Biochemist: The target is a bacterial ribosomal protein L11 methyltransferase: MHTGNRARTKPRTSKPAPGRPAIYRVRIQADDEAEADAISDALGYALFPETSAVGMIETDKGWFAEAFYTDEPEEAAIRAILERATGRPAANRRIVCEALADRNWVKDSLEALPPVFAGRFAVFGHHDKARIPANAIPIEIEAGQAFGTGHHGTTLGCLTALDRLSRRGRFTRPLDVGCGTGVLAIAAAKLLRVPVAATDIDPIAVALTRENAAKNGVAALVRAVTADGVGAQAVKSGAPYDLVLANILAKPLVALAPAIRPLMARGTVVILSGLLTTQRREVEAAWRARGCVPMFRIVLDGWATLVLEVH

The starting minibinder is: GKKRKFKLRFPPHVSPSLQLEILLLTLKSEIPNPSPKNIQIVIRAHEKGRAEDEGKDTVVDVEVNLNL

This is the structural model for those sequences.
Amino acid sequence: MHTGNRARTKPRTSKPAPGRPAIYRVRIQADDEAEADAISDALGYALFPETSAVGMIETDKGWFAEAFYTDEPEEAAIRAILERATGRPAANRRIVCEALADRNWVKDSLEALPPVFAGRFAVFGHHDKARIPANAIPIEIEAGQAFGTGHHGTTLGCLTALDRLSRRGRFTRPLDVGCGTGVLAIAAAKLLRVPVAATDIDPIAVALTRENAAKNGVAALVRAVTADGVGAQAVKSGAPYDLVLANILAKPLVALAPAIRPLMARGTVVILSGLLTTQRREVEAAWRARGCVPMFRIVLDGWATLVLEVH
Amino acid sequence: GKKRKFKLRFPPHVSPSLQLEILLLTLKSEIPNPSPKNIQIVIRAHEKGRAEDEGKDTVVDVEVNLNL
Repeated sequence: MHTGNRARTKPRTSKPAPGRPAIYRVRIQADDEAEADAISDALGYALFPETSAVGMIETDKGWFAEAFYTDEPEEAAIRAILERATGRPAANRRIVCEALADRNWVKDSLEALPPVFAGRFAVFGHHDKARIPANAIPIEIEAGQAFGTGHHGTTLGCLTALDRLSRRGRFTRPLDVGCGTGVLAIAAAKLLRVPVAATDIDPIAVALTRENAAKNGVAALVRAVTADGVGAQAVKSGAPYDLVLANILAKPLVALAPAIRPLMARGTVVILSGLLTTQRREVEAAWRARGCVPMFRIVLDGWATLVLEVH
Repeated sequence: GKKRKFKLRFPPHVSPSLQLEILLLTLKSEIPNPSPKNIQIVIRAHEKGRAEDEGKDTVVDVEVNLNL
């Protein structure tokens, strides 16, 4: 006879990489799929604690709801959400919180991904350096830090658009908004050989961009600063920009259009990505309202890259 | 062989790299001794609407077949 939910998570056998916080998974046994779905929705819509993902899983032991956090959640807060969602007391419900710190396996799996090619660009991790053709523009970014290094349709679309545009025109003042690991700023610096302004709200992203720019031999060209949107004086003082790249989510793209427009001039080319194809019209409308007219678009794996020109 | 099914739903602001990291950590948790030759992973991704002004979640359905 199975004596209920006695499952324990496997012990963690590896430690998190230095300087990298754990991801915490909360797993909650549910009576069936419908309850797992309801619990996962409640956790995902809760204001606190804020989730990075929710989900559900069917196991030999039944259905579980899951939630993922970047900070360790308080169990009492989780139980309160469960009680509101199910209408039942949650004091005896089995909740398991596990820090997922086995980053070596994740790193090894990501490093097994092949190099990605976009136009003249080749994006690769350290282990693939010998596989890069001599005629490619190499961008070395470790896969564990760089999920957006071209293995995702938004980054691949942006690199493809950049390569295409550079063959037909000259750009001397590029700006990368939401630079992340720096892949686009580094690509622009290598391709165009001009200073590239880069900005991100996350200071960890700015530090990664600087580190990766140095690794790729373009530290003198990539000028990364931490800012909310484009609010840093260093970004404003570099205006006008003749090329703007923004690979960020659709909602920030819409919200930032008014603030970015004064930093551009007639003829500036704008490359936008980080949006699903179903979000295209909303993003295009927001930027068209700011005088940016569509030139072309690239769709990869359901992700859209929009190329616009300031008229 | 064994099957493992799971679903992940990501809010619209979660980065693709964090999405992938969570997916891979979940796979590691469910497949403690992976062998590339004996694993088949089927991934289906789609959108699920939220309130119109809050964007759309990315929903990933994953089926893992351990073909021993």

Where do they meet?

Structural biologist: The binder's first strand pairs with the target strand spanning Val54 to Glu58, and its helix lies against target Ile23, Phe68 and Phe147. All structures and outcomes here are computed, and none is measured.

Biochemist: Binder Ala45, on the second strand, has no steady target contact. What does Ala45 to Glu do?

Structural biologist: It brings a large predicted gain and becomes the working design. The binder repositions, and Glu45 hydrogen-bonds to target Gln279 and the backbone of Ala250 and Lys251. Its carboxylate probably provides an anchor that alanine cannot.

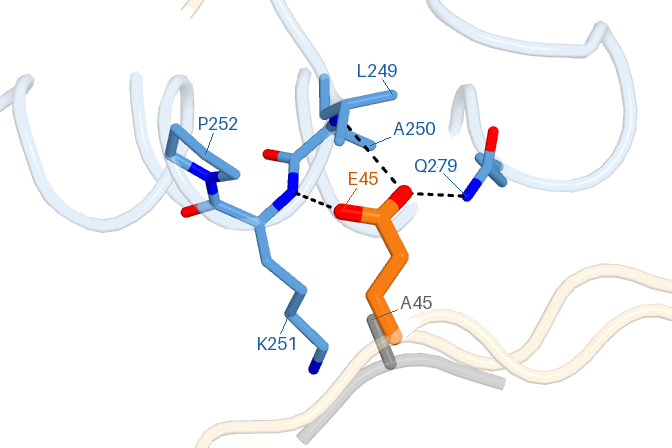
Ala45 to Glu near target Ala250, Lys251 and Gln279, with the old binder overlaid on the new pose, the old side chain gray, the new orange and target residues blue. In every panel, a dashed line is a polar contact in that particular model; some don't hold up in repeat predictions, and the text doesn't count them.

Biochemist: How about Thr26 to Ser, Ile39 to Val and Lys48 to Arg? Thr26 grazes target Phe68, Lys48 grazes target Tyr45, and Ile39 has no lasting contact.

Structural biologist: Predicted affinity rises, making this the working design. Arg48 forms a salt bridge with target Asp41, while the other two add no contacts. Arginine's reach may help, but the substitutions are not separated.

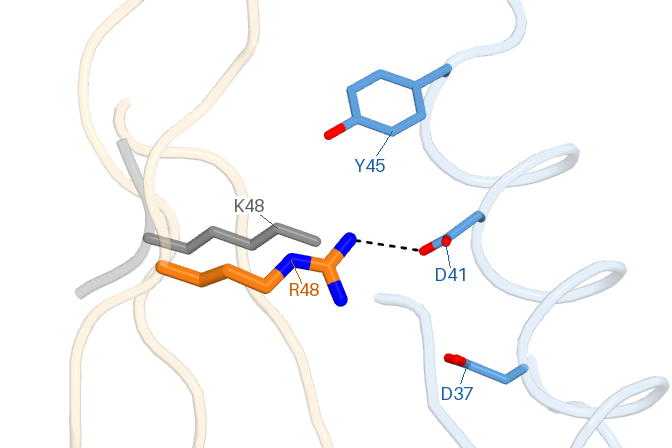
Lys48 to Arg near target Asp37, Asp41 and Tyr45.

Biochemist: And Val60 to Gln? The valine only brushes target Leu249.

Structural biologist: Predicted binding is much weaker, so Val60 stays. Glutamine brushes target Leu249 and Trp303, and the binder moves. Such light contacts leave the loss unexplained.

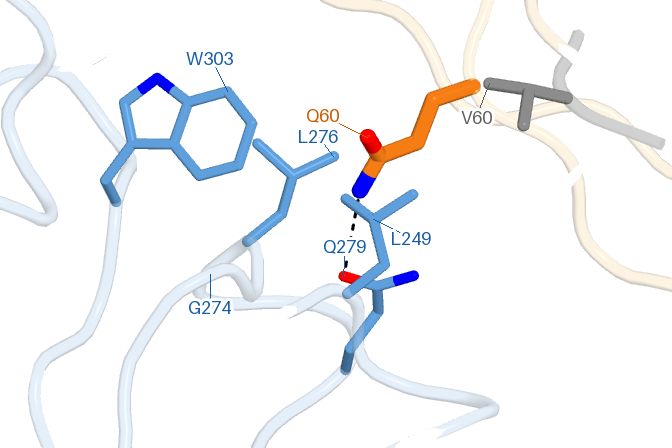
Val60 to Gln near target Leu249 and Trp303.

Biochemist: Take Arg9 to Lys, Ser15 to His and Leu18 to Arg. On the target, Arg9 pairs with Asp41 and Val54, Ser15 meets Asp200 and Phe147, and Leu18 nestles against Ile23, Ala146 and Phe147.

Structural biologist: The predicted loss is large, and the variant is dropped. Lys9 keeps those partners and adds target Asp37, but His15 loses the Asp200 hydrogen bond and Arg18 trades packing for hydrogen bonds. Those two seem likelier causes.

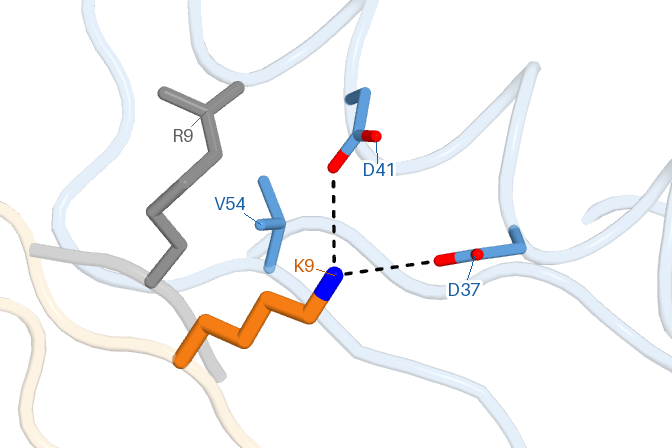
Arg9 to Lys near target Asp37, Asp41 and Val54, with the old binder overlaid on the new pose.

Biochemist: What of Phe10 to Met, Val14 to Ile and Leu20 to Ile? Phe10 rests on target Ala53, Val14 on target Ser52, and Leu20 on target Asn247, Leu249 and Gly274.

Structural biologist: Predicted affinity falls sharply, and none is kept. No reliable binding arrangement emerges. All three remain hydrophobic, so shape may matter.

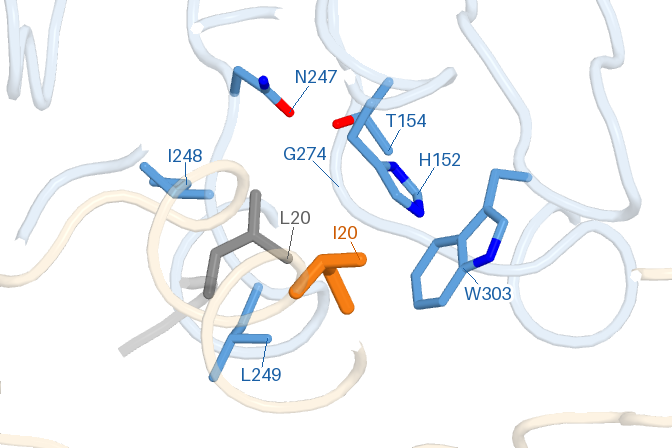
Leu20 to Ile near target Asn247, Leu249 and Gly274, with the variant overlaid on the earlier pose.

Biochemist: Lys7 contacts target Met56 through packing and backbone hydrogen bonding. What about Lys7 to Ile?

Structural biologist: It is computed to be unfavorable, so lysine remains. Ile7 preserves both interactions, but the binder shifts and its Ser15 and Leu18 leave target Phe147, which may explain the cost.

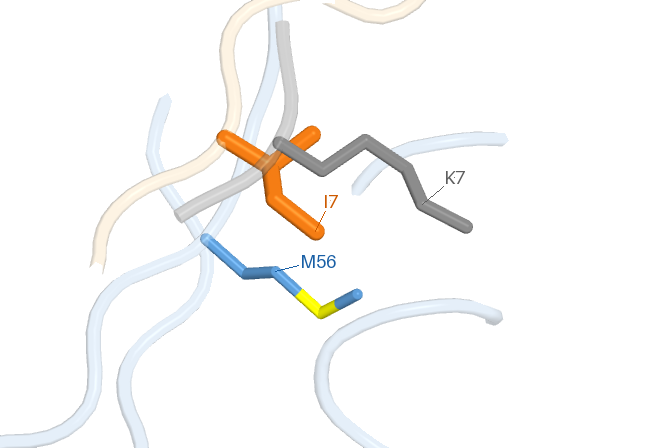
Lys7 to Ile beside target Met56.

Biochemist: Consider Lys5 to Arg, Phe10 to Trp and Ser15 to Asn. Lys5's backbone pairs with target Glu58, Phe10 covers target Ala53, and Ser15 hydrogen-bonds to target Asp200.

Structural biologist: That gives a large predicted loss and is set aside. The complex is too uncertain to read contacts from. Larger residues at 10 and 15 might crowd the interface.

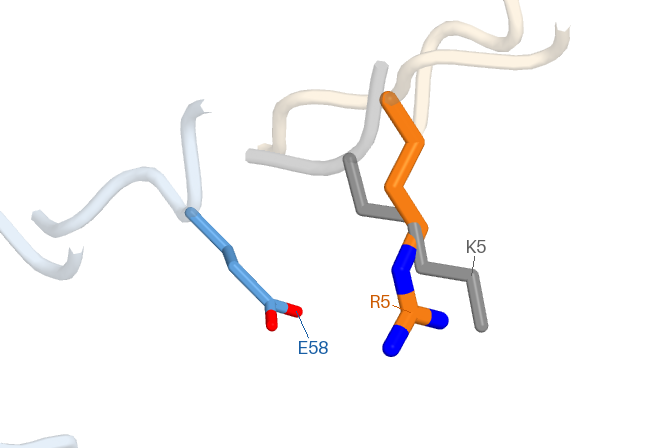
Lys5 to Arg near target Glu58, with the variant overlaid on the earlier pose.

Biochemist: And Glu45 to Ala, at the contact with target Ala250, Lys251 and Gln279?

Structural biologist: Predicted affinity is far lower, so Glu45 stays. Alanine merely skims target Leu276, and the binder shifts, losing Ser15's bond to target Asp200. This supports glutamate as an anchor for the whole arrangement.

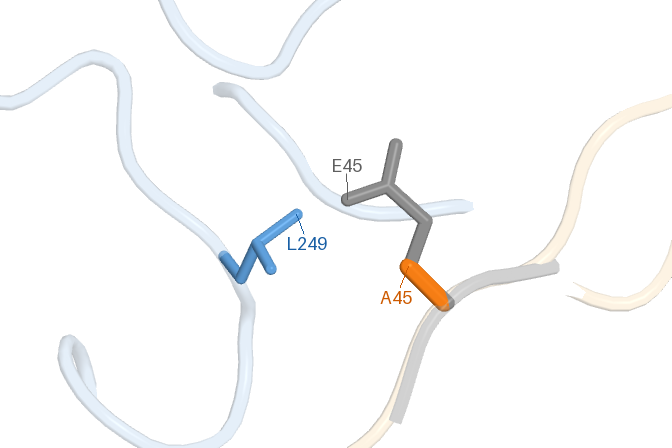
Glu45 to Ala near target Leu249, with the old binder overlaid on the new pose.

Biochemist: What about Ile22 to Phe, Leu24 to His and Ile43 to Ser? On the target, Ile22 sits against Ile23, Ser52, Ala53 and Phe68, Leu24 against His152 and Trp303, and Ile43 against Leu276.

Structural biologist: Predicted binding weakens greatly, and the working design stands. Phe22 keeps its neighbors, but His24 has no steady partner and Ser43 leaves target Leu276. Lost hydrophobic packing is a plausible reason.

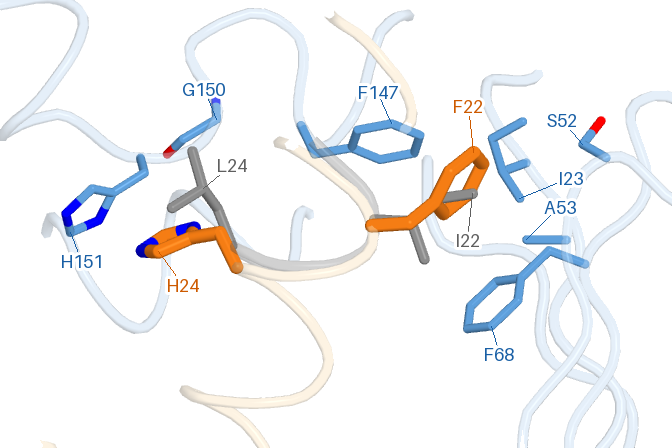
Ile22 to Phe and Leu24 to His near target Ile23, Phe68 and His151.

Biochemist: How does Leu18 to Ile fare, where leucine touches target Ile23, Ala146 and Phe147?

Structural biologist: There is a predicted loss, so leucine is retained. Ile18 reaches only target Phe147. Branching closer to the backbone probably fills this patch less well.

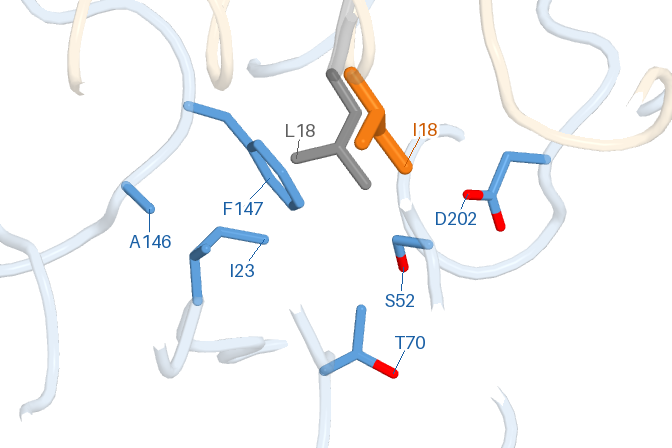
Leu18 to Ile near target Ile23, Ala146 and Phe147.

Biochemist: Now Arg9 to Tyr, Leu24 to Ser and Asp57 to Ile? Arg9 bridges to target Asp41, Leu24 leans on target His152 and Trp303, and Asp57 has no steady contact.

Structural biologist: Predicted affinity is lower, and nothing carries forward. Tyr9 keeps the strand pairing, Ser24 hydrogen-bonds to target Gly150's backbone, and Ile57 adds no contact. The salt bridges from binder positions 9 and 48 to target Asp41 disappear, which may contribute.

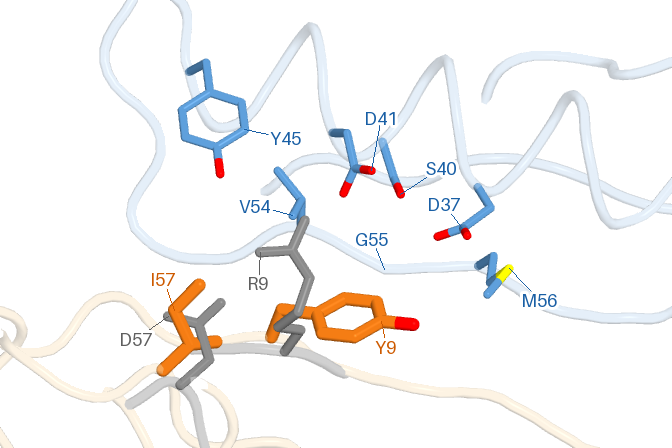
Arg9 to Tyr and Asp57 to Ile, with target Asp41, Val54 and Gly55.

Biochemist: Glu30 forms a salt bridge with target Arg27 and touches target Ile57. What does Glu30 to Arg do?

Structural biologist: The reversal is computed to be strongly unfavorable and is discarded. Arg30 finds target Glu66 but lies close to target Arg25 and Arg27. Repulsion probably outweighs the new salt bridge.

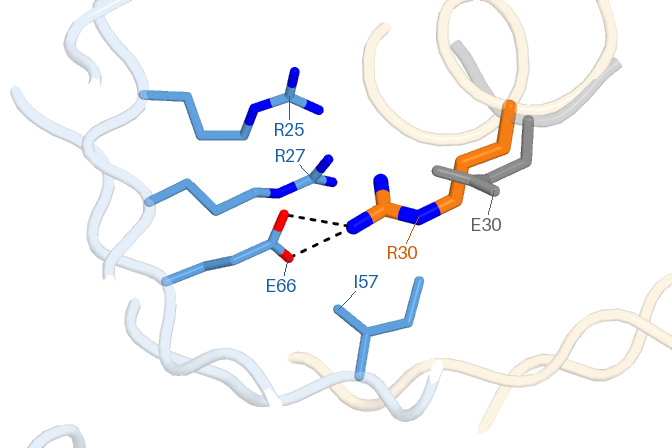
Glu30 to Arg near target Arg25, Arg27 and Glu66.

Biochemist: How about Pro11 to His, Ser15 to Val and Leu20 to Met? On the target, Pro11 skims Thr51 and Ser52, Ser15 bonds to Asp200, and Leu20 meets Asn247, Leu249 and Gly274.

Structural biologist: A large predicted loss leaves the working design unchanged. The binder shifts, His11 hydrogen-bonds to target Glu50 and Ser52, and Met20 moves toward target Leu110 and Thr149. Val15 loses the Asp200 bond, so the new contacts apparently fail to replace the old.

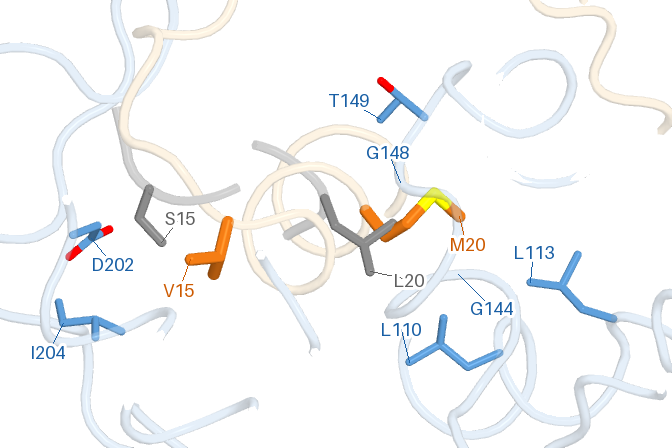
Leu20 to Met and Ser15 to Val near target Leu110, Thr149 and Asp202, with the old binder overlaid on the new pose.

Biochemist: And Phe6 to Ile, Phe10 to Leu and Leu24 to Tyr? Phe6 touches target Ile57, Phe10 target Ala53, and Leu24 target His152 and Trp303.

Structural biologist: Predicted binding is far weaker, so these are left behind. The binder cannot be placed reliably. That recurs whenever Phe10 changes, though it never changes alone.

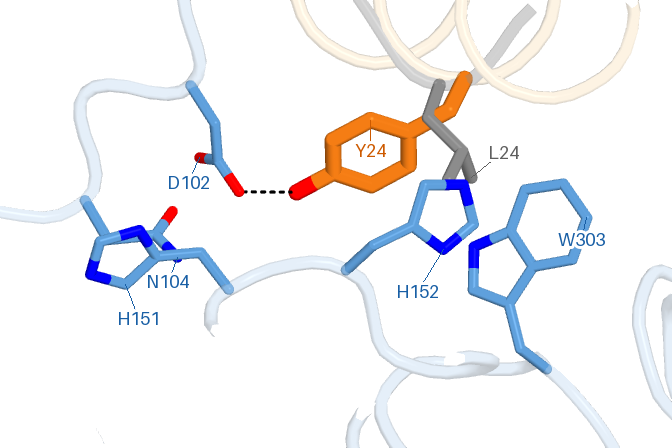
Leu24 to Tyr near target His152 and Trp303.

Biochemist: Take Ser17 to Val, Ile22 to Met and Leu24 to Phe. Ser17 lightly touches target residues including Asp200, Ile22 occupies the patch around target Ala53 and Phe68, and Leu24 meets target His152 and Trp303.

Structural biologist: Predicted affinity drops steeply, and the variant goes no further. Val17 has no steady contact, Met22 loses target Ala53, and Phe24 turns to target Ser109 and Leu110. The helix probably fits less snugly.

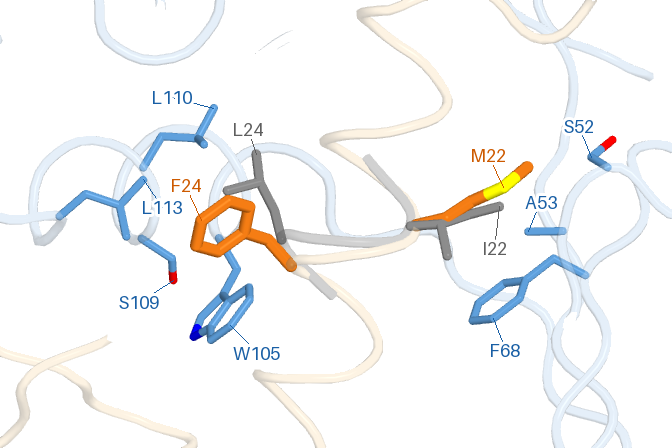
Ile22 to Met and Leu24 to Phe near target Phe68, Ser109 and Leu110, with the old binder overlaid on the new pose.

Biochemist: What about Lys2 to His, Ile22 to Gly and Lys28 to Arg? Lys2 pairs with target Asp60, Lys28 with target Asp102, and Ile22 lies in that Phe68 patch.

Structural biologist: They are computed to be very unfavorable and are not adopted. No dependable complex is predicted. Glycine removes a packing side chain and tends to destabilize helices, making it a suspect.

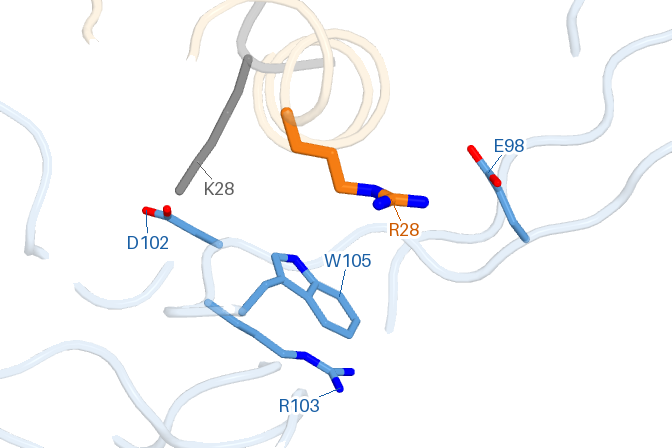
Lys28 to Arg near target Asp102 and Trp105, with the variant overlaid on the earlier pose.

Biochemist: Leu27 rests against target Trp303. And Leu27 to Phe?

Structural biologist: Predicted affinity falls, so Leu27 stays. Phe27 still touches target Trp303, and the contacts offer no clear explanation.

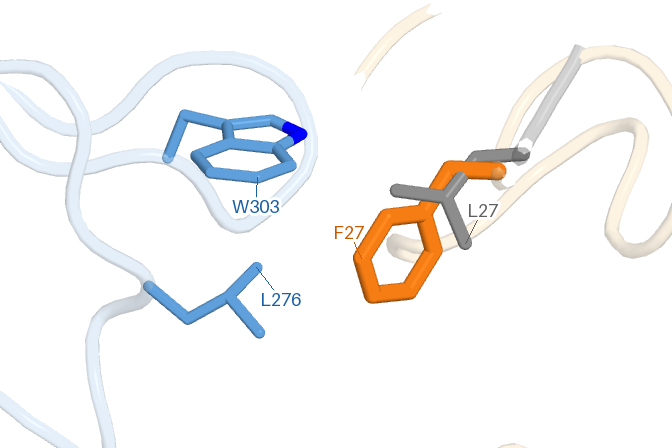
Leu27 to Phe near target Leu276 and Trp303.

Biochemist: Which design comes out best?

Structural biologist: The one carrying Ala45 to Glu, Thr26 to Ser, Ile39 to Val and Lys48 to Arg, with much stronger predicted binding than the start and a confidently modelled interface: GKKRKFKLRFPPHVSPSLQLEILLLSLKSEIPNPSPKNVQIVIREHERGRAEDEGKDTVVDVEVNLNL

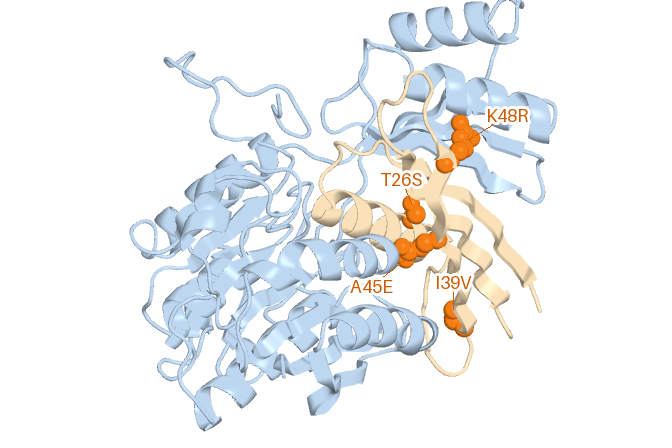
The final complex, with the target pale blue, the binder pale orange and side chains differing from the start as orange spheres.

Biochemist: So what does this target want?

Structural biologist: The predictions favor a binder strand paired along target Val54 to Glu58, Glu45 hydrogen-bonding around target Lys251, and acidic Glu30 facing target Arg27. Single substitutions also support keeping binder Lys7, Leu18, Leu27 and Val60.

Grouped substitutions point more tentatively to arginines at 9 and 48 for target Asp41, a small hydroxyl at 15 for target Asp200, an aromatic Phe10, and aliphatic side chains at 20, 22, 24 and 43. The predictions argue against positive charge at 30, removing the carboxylate at 45, and treating hydrophobic residues as interchangeable, since even leucine to isoleucine can weaken predicted binding.